# Antibody variants against a peptidase A2 domain-containing protein

The target is a peptidase A2 domain-containing protein from the Terrabacteria group.

Target sequence: MNTVIHLSNSDLPFIEIIVYYNNKSIRLPRVLIDTGSSSTILKLDLVEEIGLTVELDDVLGTISGVGGSEFVFFKTVDAIEINDFRIENFQVDIGTMNYGINIDGIIGMDFLLRARGIIDLNELILICK

Starting antibody Fv, numbered sequentially along each chain: VH: QITLKESGPTLVKPTQTLTLTCTFSGFSLADPSSINSWIRQPPGKALEWLASILGNDRQLYNPSLKSRLTVTKDTSKNQVVLTMTNMDPVDTATYYCARRVNGALAYWGQGTLVTVSS VL: DIQMTQSPSSLSTSVGDRVTITCRASQDIRKSLAWYQQKPGKAPKLLIYDASSLQSGVASRFSGSGSGTDFTFTISSLQPEDVATYFCQQYLTALLTFGQGTKLEIK

This is the structural model for those sequences.
């Protein structure tokens, strides 16, 4: 499976994903591919539309980046889909993602390794096997 | 410098509704990463978490008190408001507002003692 | 709910002594634990977060250790100004719970 990588004005690689949770789905058109992140992160304000919201018994964590640390909670989504490629029962972080740039989420190394992903910067495609 | 200050009545009669306001300075409640909490401490007893409100207005409540609690936020006034219905003498406590940073409650108001009596 | 149990409930010791307070969680909380100091009539003050990380501006005689269910708070050399109640708090989940506290006094 191949999907087109869209470069931002700052040459950052974006893809579109679909997230499935409890018989609902949401399209996230601006998800950053980030090999420097160990985890896949979705934006809280977007995904709460399909019921991905903090509950009292959710495990909480902290992620750190260039802009500082932020609070996250963990959920297992029913699926993440990129074009016609699909990974089921995948754990994601959900955070506010206040990075000062317009992103809907981050695809991290956890997803890329499970998807056996190949990032081809010459052709600007992501290949999932 | 981040500061928090609780304001509201210090004496409430049984069955009345308590309304407390926490006023923040040194950061904006419009920040979607903010998590602000209400905590109480009965005299000589342990601290008890009551409620939290996130920057996107999501509210979380202590399940044992959920039917009596409402937490709201006014970003234009930089205030968080707690409402607690049907007050009883066992609710006599010092009420604190606090801000979570990296999971922990790093910033606290000075607290306000609320006495519930006839 | 995740229950937090502290030991001892009170402690009386001498200036210069090493103080140890323990906290046990009813389930694995990883390192999501904080320690607070509370003096009479004052708000709690955060000392330690993430089980062992010292909060900015806090004296180095305070330390924390542990993970999972068993945690320790230490004052390496007790000072007169350390007379206070100390308590732990877990933040693994959004439902926050606190230990009952340890009242520390100087002989």
């Amino acid at each position: 499976m191949n999907t087109v990588i869209h470069l931002s004005n700052s040459d950052l690689p974006f893809i579109e994903i679909i997230v499935y949770y409890n018989n609902k789905s949401i399209r996230l058109p601006r998800v950053l591919i980030d090999t420097g992140s160990s985890s896949t992160i979705l934006k809280l304000d977007l995904v709460e539309e399909i019921g991905l919201t903090v509950e009292l018994d959710d495990v909480l964590g902290t992620i750190s980046g260039v802009g500082g640390s932020e609070f996250v909670f963990f959920k297992t989504v029913d699926a993440i889909e990129i074009n016609d490629f699909r990974i089921e029962n995948f754990q994601v972080d959900i955070g506010t993602m206040n990075y000062g740039i317009n992103i809907d989420g981050i695809i991290g190394m956890d997803f890329l390794l499970r998807a056996r992903g190949i990032i081809d910067l010459n052709e600007l495609i992501l290949i999932c096997k | 410098q981040i500061t928090l200050k609780e304001s509201g009545p210090t004496l409430v009669k049984p069955t009345q509704t308590l309304t407390l306001t926490c006023t923040f300075s040194g950061f904006s409640l419009a920040d979607p990463s903010s998590i602000n909490s209400w905590i109480r401490q009965p005299p000589g007893k342990a601290l008890e978490w009551l409620a939290s409100i996130l920057g996107n207005d999501r509210q979380l409540y202590n399940p044992s008190l959920k039917s009596r609690l409402t937490v709201t936020k006014d970003t234009s006034k930089n205030q968080v408001v707690l409402t607690m219905t049907n007050m009883d003498p066992v609710d006599t406590a010092t009420y604190y507002c606090a801000r979570r940073v990296n999971g922990a409650l790093a910033y606290w108001g000075q607290g306000t003692l609320v006495t519930v009596s006839s | 709910d995740i229950q937090m149990t502290q030991s001892p409930s009170s402690l009386s010791t001498s200036v210069g002594d090493r103080v140890t307070i323990t906290c046990r969680a009813s389930q694995d909380i990883r390192k999501s634990l904080a320690w607070y100091q509370q003096k009479p009539g004052k708000a709690p003050k955060l000392l330690i977060y993430d089980a062992s990380s010292l909060q900015s501006g806090v004296a180095s005689r305070f330390s924390g250790s542990g993970s999972g269910t068993d945690f320790t708070f230490t004052i390496s050399s007790l000072q007169p100004e350390d007379v206070a109640t100390y308590f732990c708090q877990q933040y693994l989940t959004a439902l926050l719970t606190f230990g009952q506290g340890t009242k520390l006094e100087i002989k």

All structures and binding outcomes described here are computed predictions, not measurements.

## Round 1: Heavy position 35

With leucine in place of heavy Ile35, predicted binding is essentially unaltered. Both isomers rest against target Phe71, which seems indifferent to where the side chain branches. Heavy Pro32 gains a contact with target Asn98, but the starting design remains the incumbent.

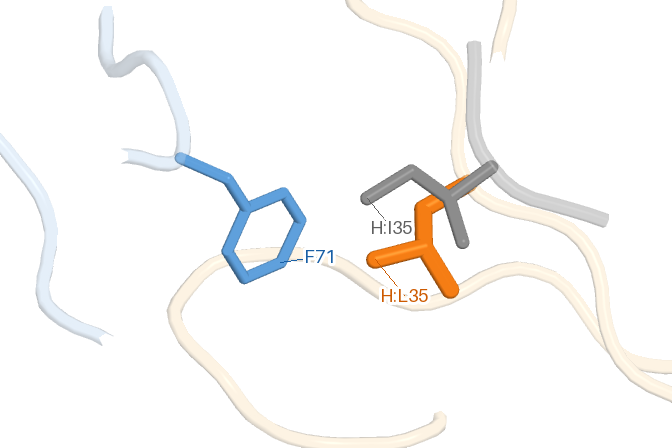
Leucine (orange) in place of heavy Ile35 (gray), with target Phe71 (blue). Throughout, dashed lines are the polar contacts of just the one model drawn; the description keeps to bonds found in a majority of the models.

## Round 2: Heavy position 33

Predicted binding with asparagine in place of heavy Ser33 is improved. Serine has no steady partner, whereas the longer amide meets target Glu70 and hydrogen-bonds to target Thr96. This added reach apparently outweighs hydrogen bonds lost elsewhere, to target Thr53 and Leu56. The variant becomes the incumbent.

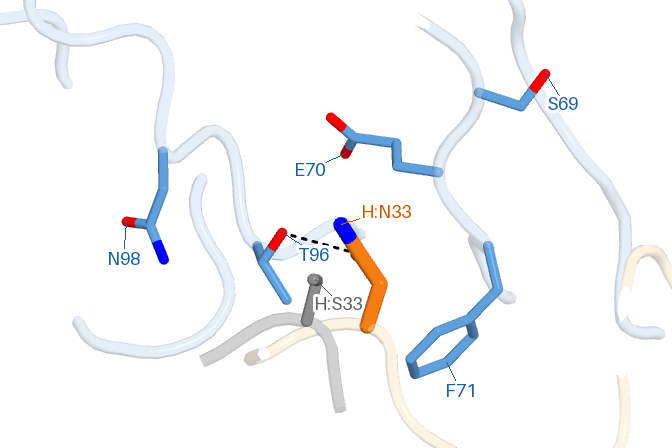
Asparagine in place of heavy Ser33, with target Glu70, Phe71 and Thr96.

## Round 3: Light position 93

The variant with methionine in place of light Thr93 is dropped, as it is predicted to bind far worse. Threonine hydrogen-bonds to the backbone of target Leu56 and lies against target Asp57 and Asp58. Methionine keeps only the Asp57 contact. New contacts from light Ala94 and Leu95 do not compensate, suggesting that this target loop prefers a compact polar partner.

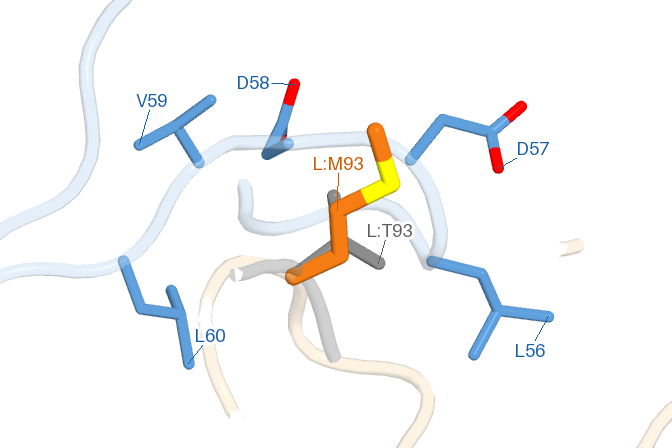
Methionine in place of light Thr93, with target Leu56 through Leu60.

## Round 4: Heavy position 35 and light position 94

Relative to the incumbent, a variant with methionine in place of both heavy Ile35 and light Ala94 is expected to bind better. Heavy Met35 still meets target Phe71. Light Met94 gives up a backbone hydrogen bond to target Leu56 but spreads across target Val54, Leu56 and Leu60, while some contacts elsewhere lapse.

A flexible, nonpolar side chain plausibly suits this hydrophobic patch, although neither change can be credited alone. Both are carried forward.

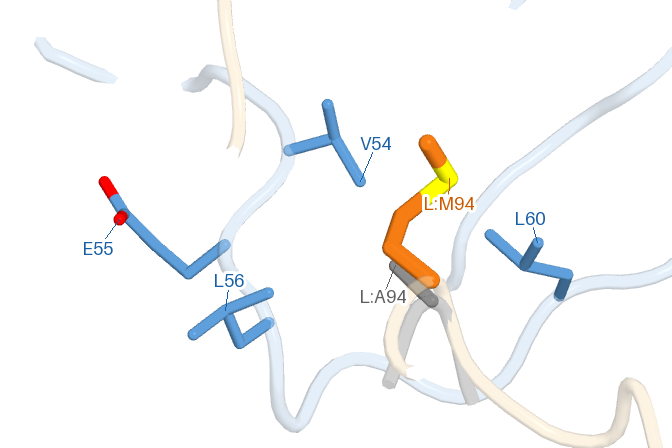
Methionine in place of light Ala94, with target Val54, Leu56 and Leu60.

## Round 5: Light position 93

With valine in place of light Thr93, modelled binding is reduced. Valine has nearly the shape of threonine and retains the contacts with target Asp57 and Asp58, but its side chain cannot hydrogen-bond to the backbone of target Leu56. The comparison suggests that the hydroxyl itself contributes. Threonine stays.

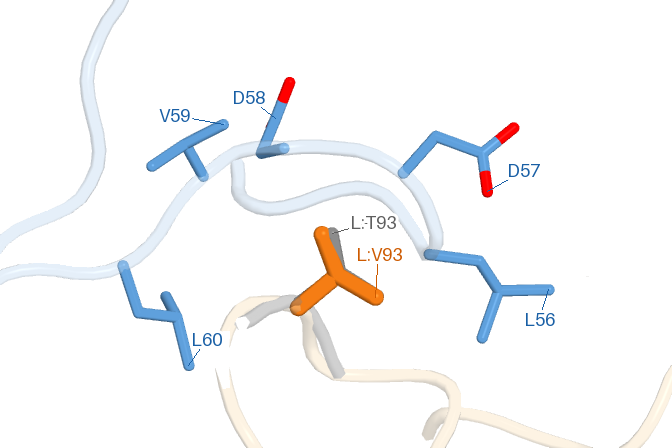
Valine in place of light Thr93, with target Leu56 through Leu60.

## Round 6: Light position 92

Computed binding with isoleucine in place of light Leu92 is preserved. Either residue touches target Val59 and forms a main-chain hydrogen bond with target Leu60, a bond that needs no particular side chain. Light Thr93 loses touch with target Asp58 at no evident cost. The incumbent stands.

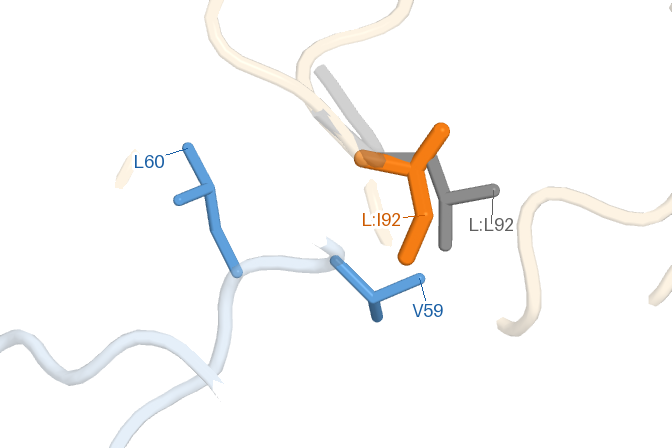
Isoleucine in place of light Leu92, with target Val59 and Leu60.

## Round 7: Light position 30

The variant with tyrosine in place of light Arg30 brings no clear predicted gain or loss and is set aside. Arginine only grazes target Val59 and Phe74, and tyrosine finds no lasting contact. The hydrogen bond from light Thr93 to target Leu56 also disappears, so that bond alone may not explain the value of threonine.

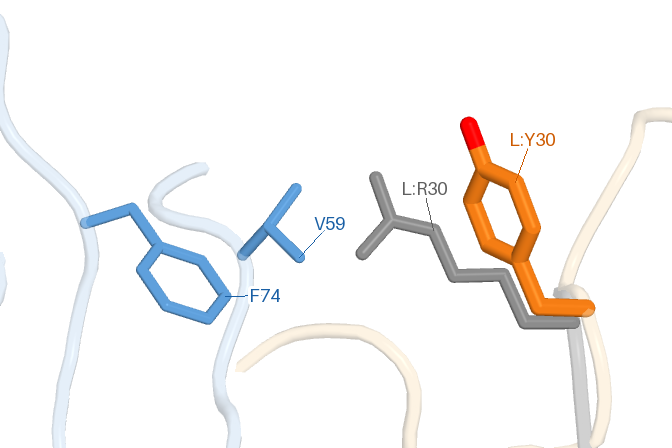
Tyrosine in place of light Arg30, with target Val59 and Phe74.

## Round 8: Heavy position 101 and light position 94

Relative to the incumbent, a variant with isoleucine in place of heavy Val101 and leucine in place of light Met94 is predicted to bind worse. Heavy position 101 has no steady target contact in either form. Light Leu94 keeps target Leu56, adding a backbone hydrogen bond there, but trades target Val54 and Leu60 for Phe73. Branched leucine may cover the patch less well, though the effects of the paired changes cannot be separated. Neither is kept.

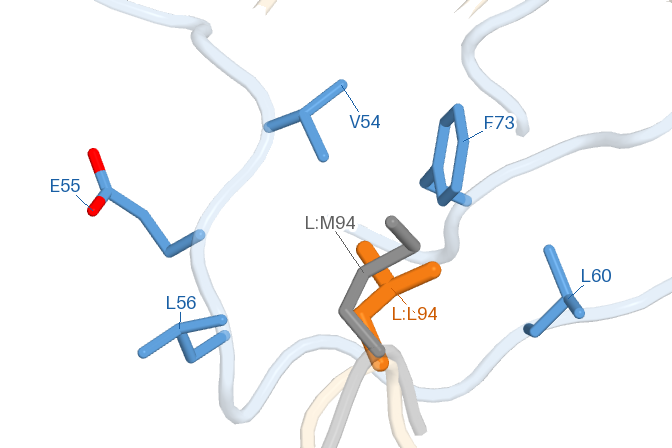
Leucine in place of light Met94, with target Val54, Leu56, Leu60 and Phe73.

## Round 9: Heavy position 35

With tryptophan in place of heavy Met35, predicted binding is reduced. The indole keeps target Phe71 and also reaches target Leu60, so the contacts do not explain the decline. The rigid ring may simply be too bulky here. Methionine stays.

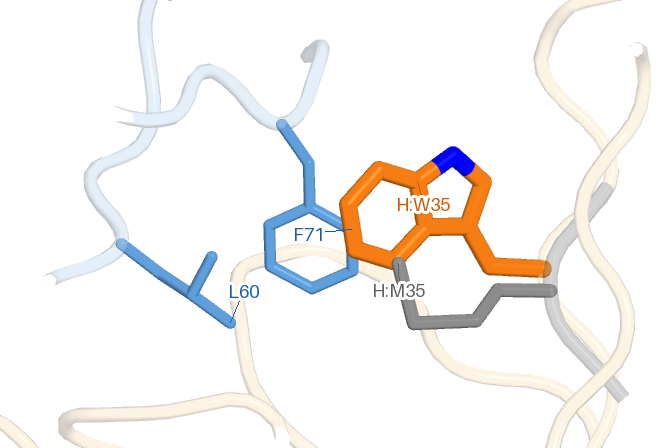
Tryptophan in place of heavy Met35, with target Leu60 and Phe71.

## Round 10: Light position 93

Modelled binding with aspartate in place of light Thr93 is severely impaired. The hydrogen bond to target Leu56 and the contact with target Asp58 both vanish. A carboxylate cannot donate a hydrogen bond, and this one sits against target Asp57, where like charges probably repel. Despite contacts gained elsewhere, the change is rejected.

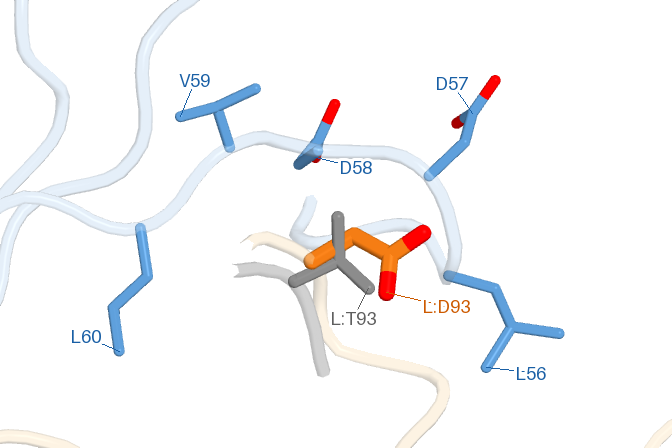
Aspartate in place of light Thr93, with target Leu56 through Leu60.

## Round 11: Light position 30

The variant with valine in place of light Arg30 neither gains nor loses appreciably in predicted binding. The glancing contacts with target Val59 and Phe74 go, and heavy Pro32 parts from target Thr96. As with tyrosine, the position appears peripheral. The incumbent is unchanged.

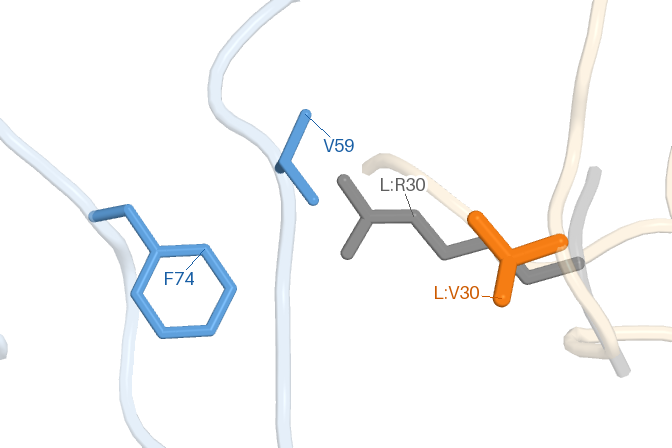
Valine in place of light Arg30, with target Val59 and Phe74.

## Round 12: Light position 95

Relative to the incumbent, the design with isoleucine in place of light Leu95 is expected to bind about equally well. Isoleucine settles against target Leu56, which leucine only brushes. The firmer contact seems to add little, perhaps because other binder residues already cover that side chain. Leucine is retained.

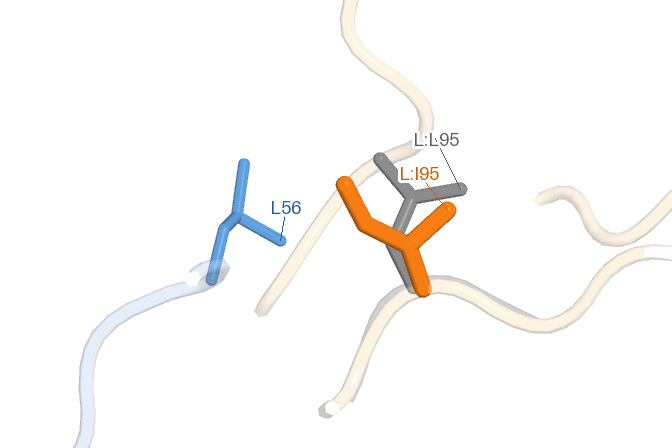
Isoleucine in place of light Leu95, with target Leu56.

## Round 13: Light positions 92 and 93

With methionine in place of light Leu92 and aspartate in place of light Thr93, computed binding is sharply reduced. Methionine preserves the interactions with target Val59 and Leu60, while aspartate again forfeits those with target Leu56 and Asp58. Since aspartate alone has a similarly large effect in round 10, it is the likely cause. Both changes are discarded.

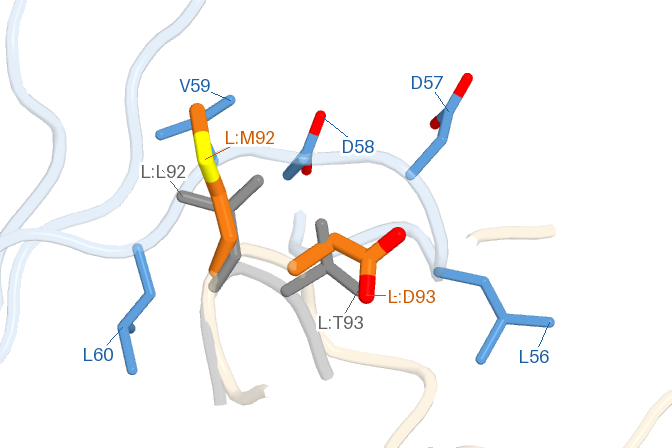
Methionine and aspartate in place of light Leu92 and Thr93, with target Leu56 through Leu60.

## Round 14: Heavy position 103

Predicted binding with leucine in place of heavy Gly103 is improved. Glycine, in CDR-H3, scarcely reaches target Phe71, whereas leucine lies across the target's strand residues Leu60, Gly61, Thr62 and Phe71. It probably buries nonpolar surface that glycine leaves open. Heavy Leu54 also regains target Phe71, although light Met94 releases target Val54. This variant becomes the incumbent.

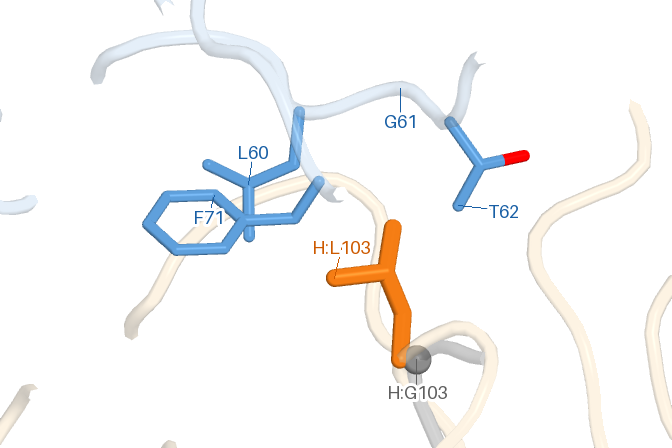
Leucine in place of heavy Gly103, with target Leu60, Gly61, Thr62 and Phe71.

## Round 15: Heavy position 103

The variant with tyrosine in place of heavy Leu103 is dropped for weaker predicted binding. Tyrosine holds only target Thr62, losing Leu60, Gly61 and Phe71. Its long, flat ring presumably cannot fit where leucine does.

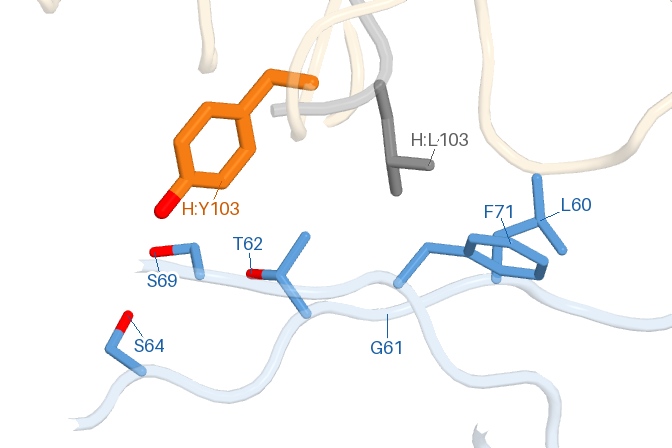
Tyrosine in place of heavy Leu103, with target Leu60, Gly61, Thr62 and Phe71.

## The resulting design

The best design is the incumbent from round 14, predicted to bind far better than the start. It carries heavy Asn33, Met35 and Leu103, together with light Met94.

Final sequence: VH: QITLKESGPTLVKPTQTLTLTCTFSGFSLADPNSMNSWIRQPPGKALEWLASILGNDRQLYNPSLKSRLTVTKDTSKNQVVLTMTNMDPVDTATYYCARRVNLALAYWGQGTLVTVSS VL: DIQMTQSPSSLSTSVGDRVTITCRASQDIRKSLAWYQQKPGKAPKLLIYDASSLQSGVASRFSGSGSGTDFTFTISSLQPEDVATYFCQQYLTMLLTFGQGTKLEIK

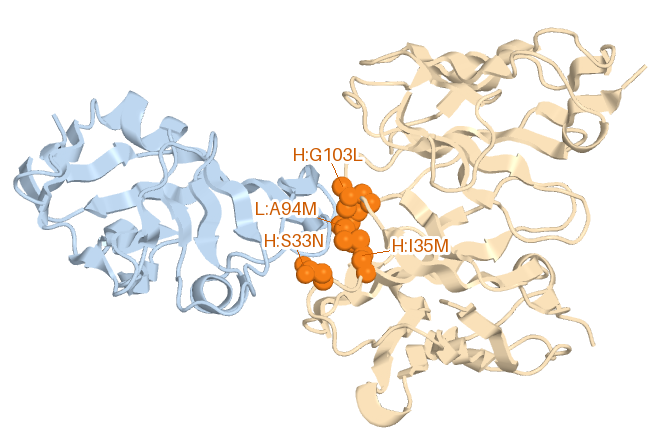
The final complex, with the target pale blue, the binder pale orange and the changed side chains as orange spheres.

## What the target wants from a binder

The predictions favor nonpolar side chains of moderate size around target Leu56, Leu60 and Phe71. Leucine at heavy 103 helps on its own, while the methionines at heavy 35 and light 94 are supported as a pair. Heavy Trp49, Leu60 and Pro63, which are not varied, also surround target Leu56.

Among polar partners, the predictions favor asparagine at heavy 33, reaching target Thr96, and threonine at light 93, beside the target's acidic loop. Light 92 pairs with the backbone of target Leu60 and accepts leucine or isoleucine. Light 95 accepts the same pair, and light 30 shows no preference among the residues tried.

The changes to avoid are large aromatic rings at heavy 35 or 103 and replacements of light Thr93, above all by a long side chain or by a negative charge next to target Asp57 and Asp58.